Student: The target is a bacterial dUTP diphosphatase, with this sequence: MDELICPVEGGGTPPTYAHAGDAGADLYSAVDDTLPPRGRKLIPTGVRLALPENHVGLVWPRSGLAVKQGIDTGAGVIDSGYRGEIKILLFNHTDEPHPIKKGDRIAQLLIQKVERVRFTPVDELPPAQRGDGGFGSTGQ

The starting minibinder is: DDEFFRFLFRFHFALREFIREYYRNGLGNEGDSDDEIVRKARRFFSRRLPDFEEYYEEYGDDDNFFFRPR

Modelled complex:
Amino acid sequence: MDELICPVEGGGTPPTYAHAGDAGADLYSAVDDTLPPRGRKLIPTGVRLALPENHVGLVWPRSGLAVKQGIDTGAGVIDSGYRGEIKILLFNHTDEPHPIKKGDRIAQLLIQKVERVRFTPVDELPPAQRGDGGFGSTGQ
Amino acid sequence: DDEFFRFLFRFHFALREFIREYYRNGLGNEGDSDDEIVRKARRFFSRRLPDFEEYYEEYGDDDNFFFRPR
């Protein structure tokens, strides 16, 4: 089993997989803060990453925070060439302020292999088994 | 590439839909306990993801939720 290497830099807590086999690594707040009711904030992690080539980082909500406390993430794609501080955009979907403490696990990071393609304009698409699957919403 | 990751992606989108419906569109009640919220979430996910309960039984985490692998 070959592990991919992702160098981590900065004074924040590095992302960690809590258990063997976890799909997502925990992302930690570098600060104390508070998400306003119905609002959003960009929360720093204090870390920078060098993601492997041909991969992206996906910043996803922690499911428990999302379900129980209404905390969601946004703008969560990190390119392999990005070297800036990882900041997590958090949304508070409730009417109550949501406190954040330094060191809290506020999101998760999935590393996903991705493909790059050449987009080639054409006049007609090739045929497919179900070429415009979007019409499936009509039940036809 | 494996079936579990495909499930995780489908779950991710269902989770975001749940947040919108529960917290913004009236599915939630003020004063719901954590247990009531979780119950509504499981029902919501089961309706949208036919294999949800199987994955929840095998991989679910009662404290941090659904499909955090062990």

All structures and binding outcomes here are computed, and none is measured.

The first trial is F18L+I19V, in the binder's first helix. Phe18 rests on target Val67, and Ile19 on target Ala66, Asp72 and His93. What is the predicted effect on affinity?

Tutor: Predicted affinity decreases. Leu18 loses steady contact, and Val19 keeps Ala66 and His93 but misses Asp72. Both smaller side chains probably fall short, though their effects cannot be separated. The starting design remains the parent sequence.

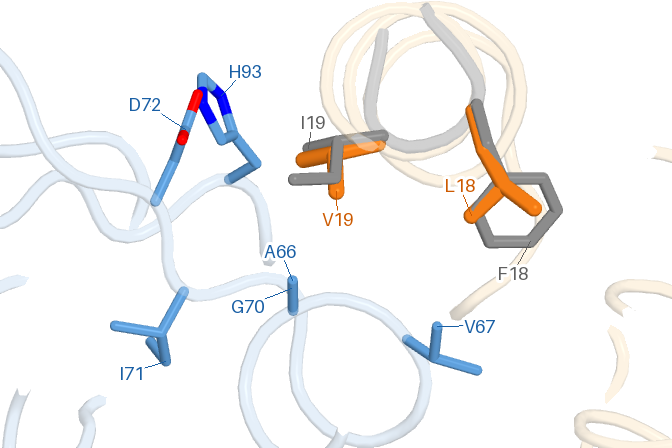
F18L+I19V near target Ala66, Val67, Asp72 and His93, with old side chains gray, new ones orange and target residues blue. The close-ups each come from a single predicted structure, whose polar contacts are dashed; only those that persist from model to model count as bonds in the text.

Student: Phe11, in the same helix, lies against target Ser63. Does F11L improve or worsen predicted binding?

Tutor: Neither; it looks neutral, and the parent sequence stays. Leu11 makes no lasting contact, but the pose shifts and binder Asp63 gains a backbone hydrogen bond with target Gly64. The ring seems dispensable here.

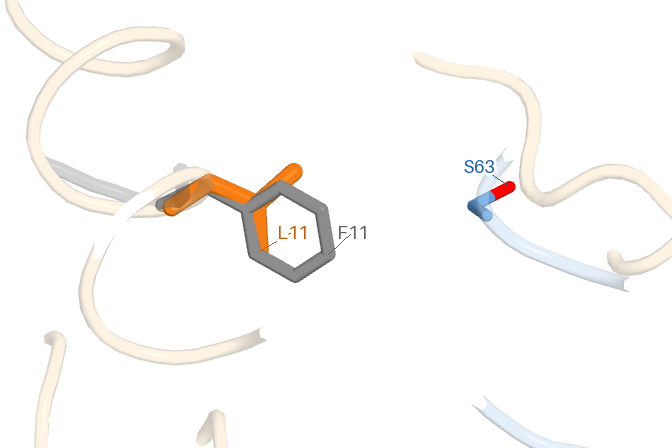
F11L beside target Ser63.

Student: Binder Arg16 forms a salt bridge with target Asp72 and a hydrogen bond to the Thr73 backbone, while binder Arg70, at the tail's end, has no steady partner. Does R16H+R70L weaken or strengthen the modelled grip?

Tutor: The modelled grip is essentially unchanged, so neither mutation is kept. His16 hydrogen-bonds to Asp72 and packs against target Pro61, which may make up for the salt bridge. Leu70 only grazes target Arg105.

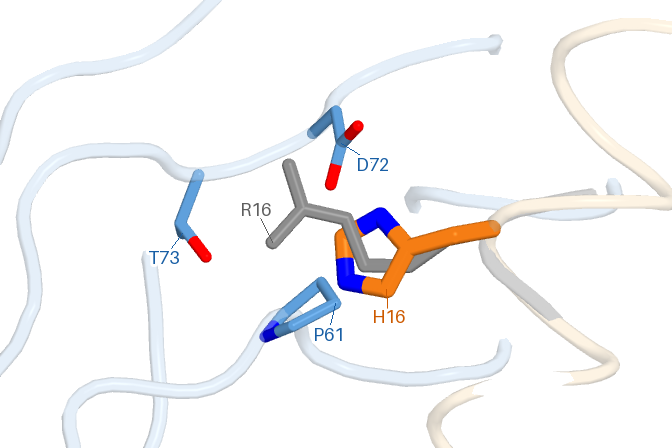
R16H with target Pro61, Asp72 and Thr73.

Student: Arg24, in the first helix, hydrogen-bonds to target His93 and sits near target Arg38. Is binding expected to get worse or better with R24Y?

Tutor: Better, by the prediction, and this becomes the parent sequence. Tyr24 keeps the hydrogen bond and also packs against His93. The likely gain comes from removing repulsion between positive charges while adding a ring's contact surface. Elsewhere, binder Asp34 gains a salt bridge with target Lys68.

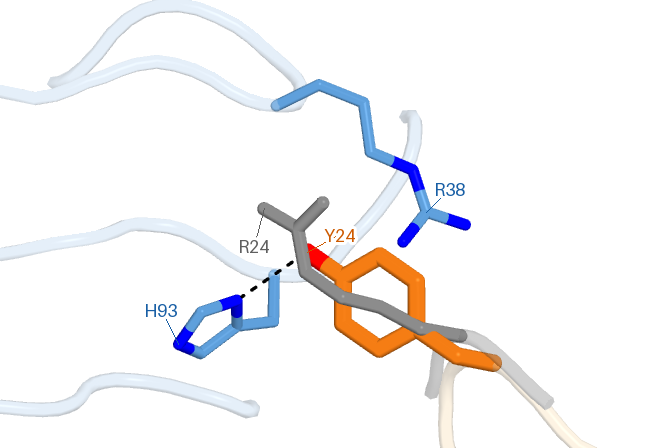
R24Y with target Arg38 and His93.

Student: Binder Phe11 touches target Ser63. Binder Asp63, in the tail loop, has a salt bridge with target Lys68 and a backbone hydrogen bond with Gly64. How does F11R+D63V affect the computed favourability of binding?

Tutor: Computed favourability goes down, and the pair is dropped. Neither new residue holds a contact, and binder Leu15 and Ile19 lose some packing. Valine cannot pair with lysine's charge, a plausible cost, but Arg11 may contribute too.

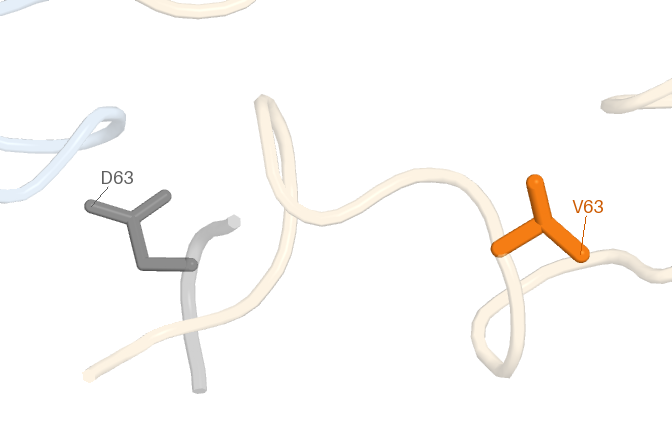
D63V, with the old binder laid onto the new pose and no target residue close enough to draw.

Student: What does F18A do to predicted affinity, given that binder Phe18 rests on target Val67?

Tutor: Predicted affinity falls sharply, so Phe18 stays. Ala18 cannot reach Val67, the pose shifts, and binder Ala41 loses Val67 as well. This lone mutation suggests that the ring anchors a hydrophobic cluster around that valine in the target's helix.

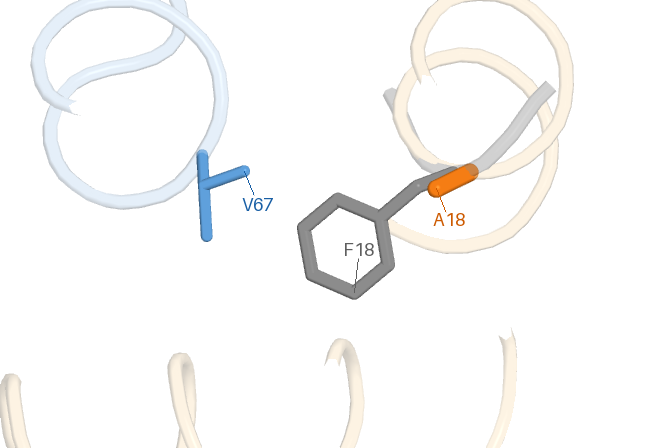
F18A with target Val67.

Student: Phe66, in the binder's tail, leans on His19 in a target loop. Does F66Q improve or worsen modelled binding?

Tutor: It looks neutral in the model and is not adopted. Gln66 merely brushes target Asp22. Binder Arg68 gains a salt bridge with Asp22 while binder Asp34 loses its own with target Lys68, so the changes may cancel.

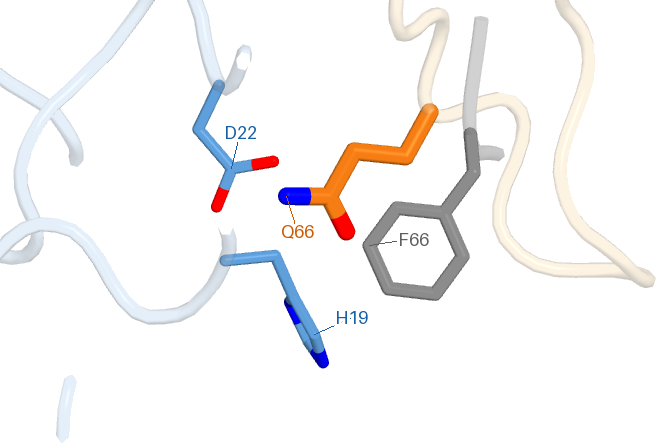
F66Q with target His19 and Asp22.

Student: Next is F11L+D62S. Binder Phe11 meets target Ser63, and tail residue Asp62 has a salt bridge with target Arg105 and a backbone hydrogen bond to target Arg62. Is the predicted grip weaker or stronger?

Tutor: The predicted grip weakens, and the parent sequence stands. Leu11 has no stable contact, and Ser62 only skims target Gly64 and Lys68. Losing the acid is the likelier cause, although F11L was neutral on an earlier parent sequence and may behave differently here.

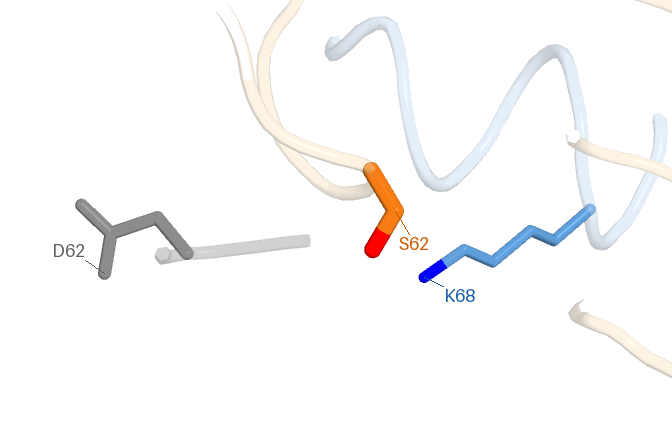
D62S near target Lys68, with the old binder laid onto the new pose.

Student: At the start of the first helix, Glu3 has no steady contact and Phe5 lies on target Leu110 and Gln112. Is expected binding worse or better with E3D+F5I?

Tutor: Most likely neither, on the prediction, so both are left behind. Asp3 stays clear of the target and Ile5 just reaches Gln112. This edge of the interface seems to contribute little.

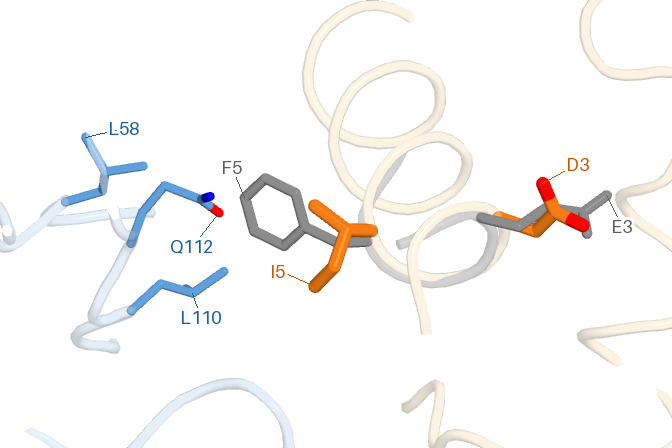
E3D+F5I with target Leu58, Leu110 and Gln112.

Student: In the binder's second helix, Val38 touches target Lys68 and Ala41 touches Val67. How does computed favourability respond to V38M+A41W?

Tutor: Binding is computed to be less favourable, and neither is retained. Trp41 still meets Val67, but Met38 loses Lys68, as does binder Asp34. The extra bulk may disturb a close fit between the helices, though either mutation could be responsible.

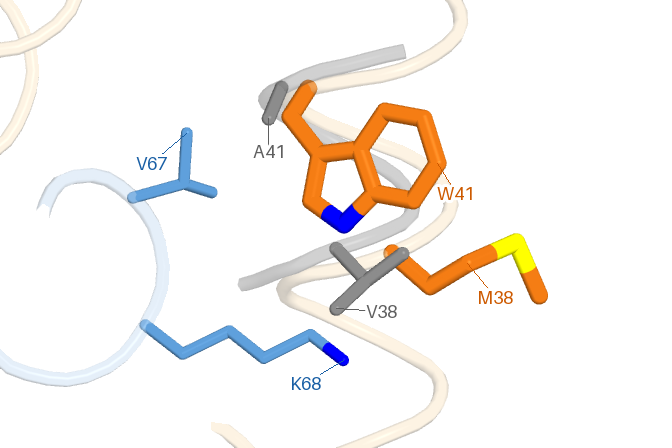
V38M+A41W with target Val67 and Lys68.

Student: In the first helix, Leu8 grazes target Ala23 and Trp60, while His12 packs against Trp60 and Pro61. What effect on affinity is predicted for L8E+H12K?

Tutor: A decrease is predicted, so the parent sequence holds. Glu8 and Lys12 both touch Trp60, but Lys12 loses Pro61. The pair may be putting charges against a largely nonpolar surface without finding salt bridges to compensate.

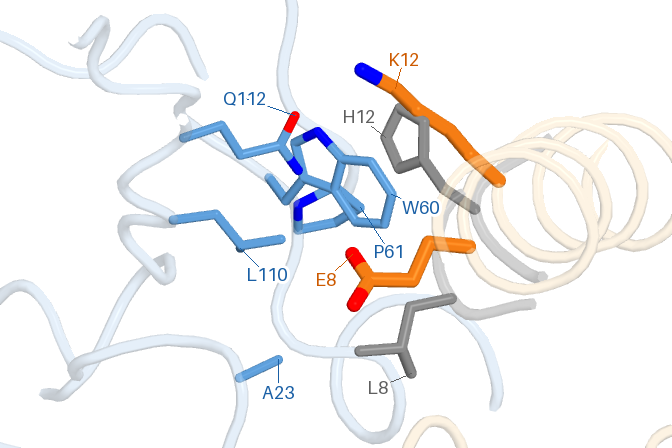
L8E+H12K with target Ala23, Trp60 and Pro61.

Student: Binder Phe9 sits on Leu58 and Trp60 in a target strand, and binder His12 on Trp60 and Pro61. Does F9Y+H12R improve or worsen predicted binding?

Tutor: It improves predicted binding, and both mutations enter the parent sequence. Tyr9 preserves the ring's contacts. Arg12 keeps Trp60 and Pro61, adds a salt bridge with target Asp72, and takes over the Thr73 backbone hydrogen bond from binder Arg16. Its long reach and flat, hydrogen-bonding tip may achieve what lysine's charge did not, but Tyr9 could share the credit.

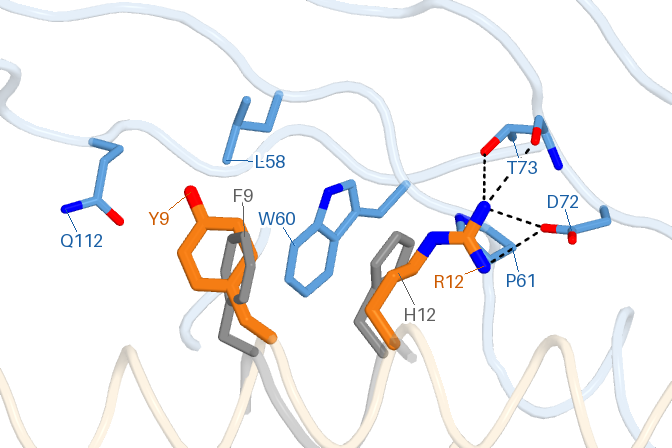
F9Y+H12R with target Leu58, Trp60, Pro61, Asp72 and Thr73.

Student: Binder Arg16 still forms its salt bridge with target Asp72. Does R16N weaken or strengthen the modelled grip?

Tutor: The modelled grip weakens, so Arg16 remains. Asn16 scarcely reaches Asp72, and binder Arg12 loses its bond to Thr73. Since histidine hydrogen-bonded to Asp72 and was tolerated earlier, engaging that acid may matter more than charge itself.

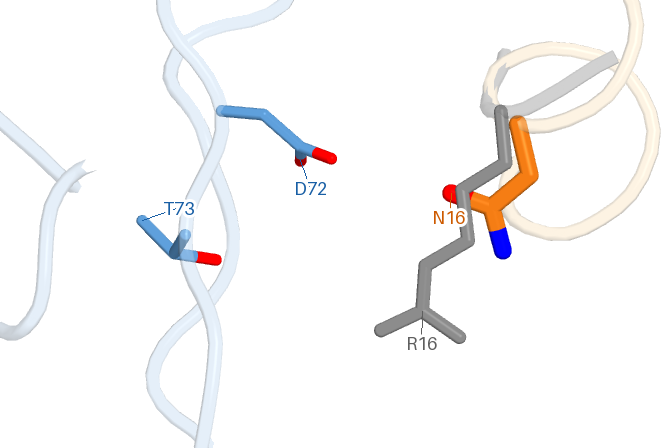
R16N with target Asp72 and Thr73.

Student: Binder Phe18 contacts target Val67, and Asp34, in the second helix, contacts target Lys68. Should we expect worse or better binding from F18L+D34P?

Tutor: Worse, according to the model, and both are discarded. Leu18 does touch Val67 this time, while Pro34 loses Lys68. Leucine may cover the valine less fully, and proline removes an acid near the lysine; the trial cannot separate these.

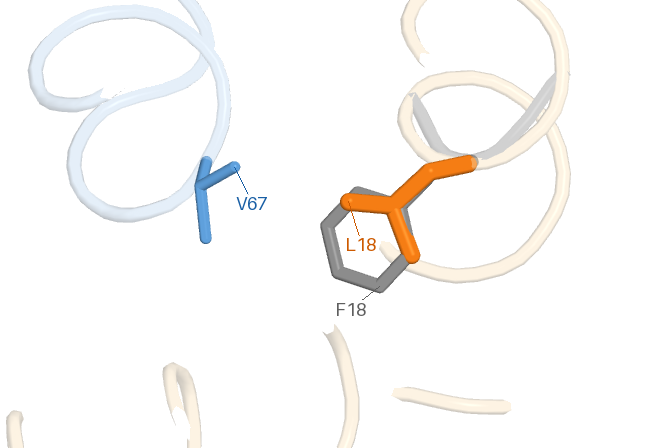
F18L with target Val67.

Student: Binder Ile19 nestles among target Ala66, Asp72 and His93. Tail residue Arg68 touches target Gly21, hydrogen-bonds to the Ala20 backbone and forms a salt bridge with Asp22. How does I19W+R68H affect computed favourability?

Tutor: Computed favourability drops steeply, and the parent sequence is unchanged. The model cannot place this binder reliably, so there are no contacts to explain the result. Tryptophan may be too large for the site, or losing the arginine may loosen the tail.

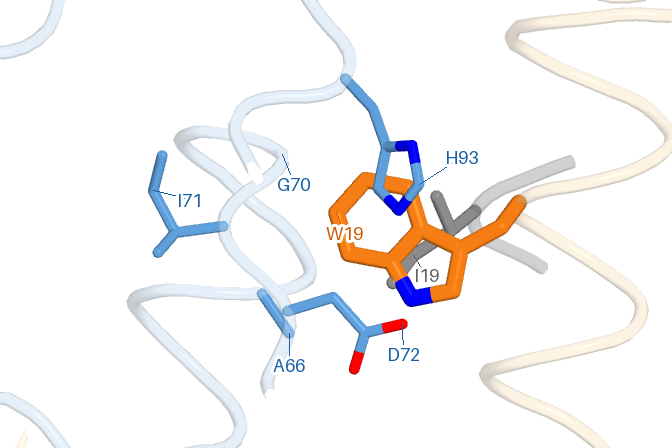
I19W with target Ala66, Asp72 and His93.

Student: Leu15, in the first helix, lies on target Ser63 and Ala66, and tail residue Asp62 now touches target His19. What is the predicted effect of L15W+D62K on affinity?

Tutor: Predicted affinity decreases greatly, and neither is kept. Trp15 reaches target Pro61, Ala66 and Asp72, but binder Ile19 and Tyr23 lose some contacts, and Lys62 finds no partner. The large ring may wedge the helix out of place, and reversing the charge near target arginines could also hurt.

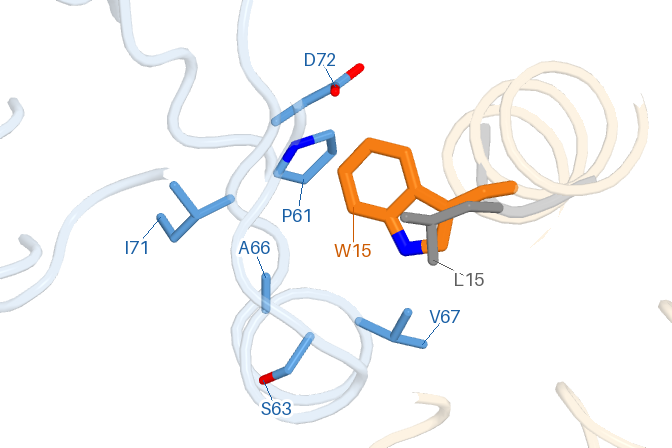
L15W with target Pro61, Ser63, Ala66 and Asp72.

Student: Which design is best overall?

Tutor: The one carrying F9Y+H12R+R24Y. It is predicted to bind far better than the start, with a confidently modelled interface. Its sequence is: DDEFFRFLYRFRFALREFIREYYYNGLGNEGDSDDEIVRKARRFFSRRLPDFEEYYEEYGDDDNFFFRPR

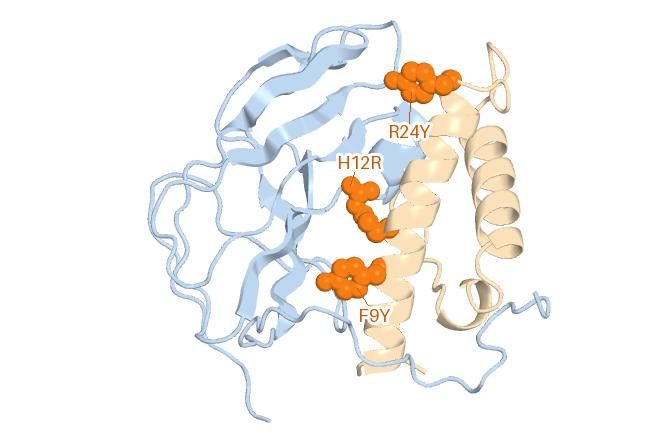
The final complex, with the target pale blue, the binder pale orange and side chains that differ from the start as orange spheres.

Student: What does this target want from a binder?

Tutor: The predictions favor a close hydrophobic fit around target Ala66 and Val67. The binder supplies a large ring at Phe18, medium aliphatic chains at Leu15 and Ile19, and Ile37, Ala41 and Phe45 from its second helix. Binder Tyr23 hydrogen-bonds to the target backbone from Val67 to Gly70, though no trial changes it.

They also favor an aromatic residue at binder position 9 over target Leu58 and Trp60, arginines at binder 12 and 16 that reach target Asp72, and a neutral tyrosine at binder 24 beside target Arg38 and His93. The acids at binder 34, 62 and 63 seem worth keeping, while binder positions 5 and 66 tolerate the substitutions tried, as does 11 with leucine alone.

The clearest things to avoid are alanine at binder 18, a side chain at 16 too short to engage Asp72, and a positive charge next to Arg38. On the less certain evidence of paired mutations, the predictions also disfavor tryptophan at binder 15, 19 or 41, and unpaired charges against target Trp60.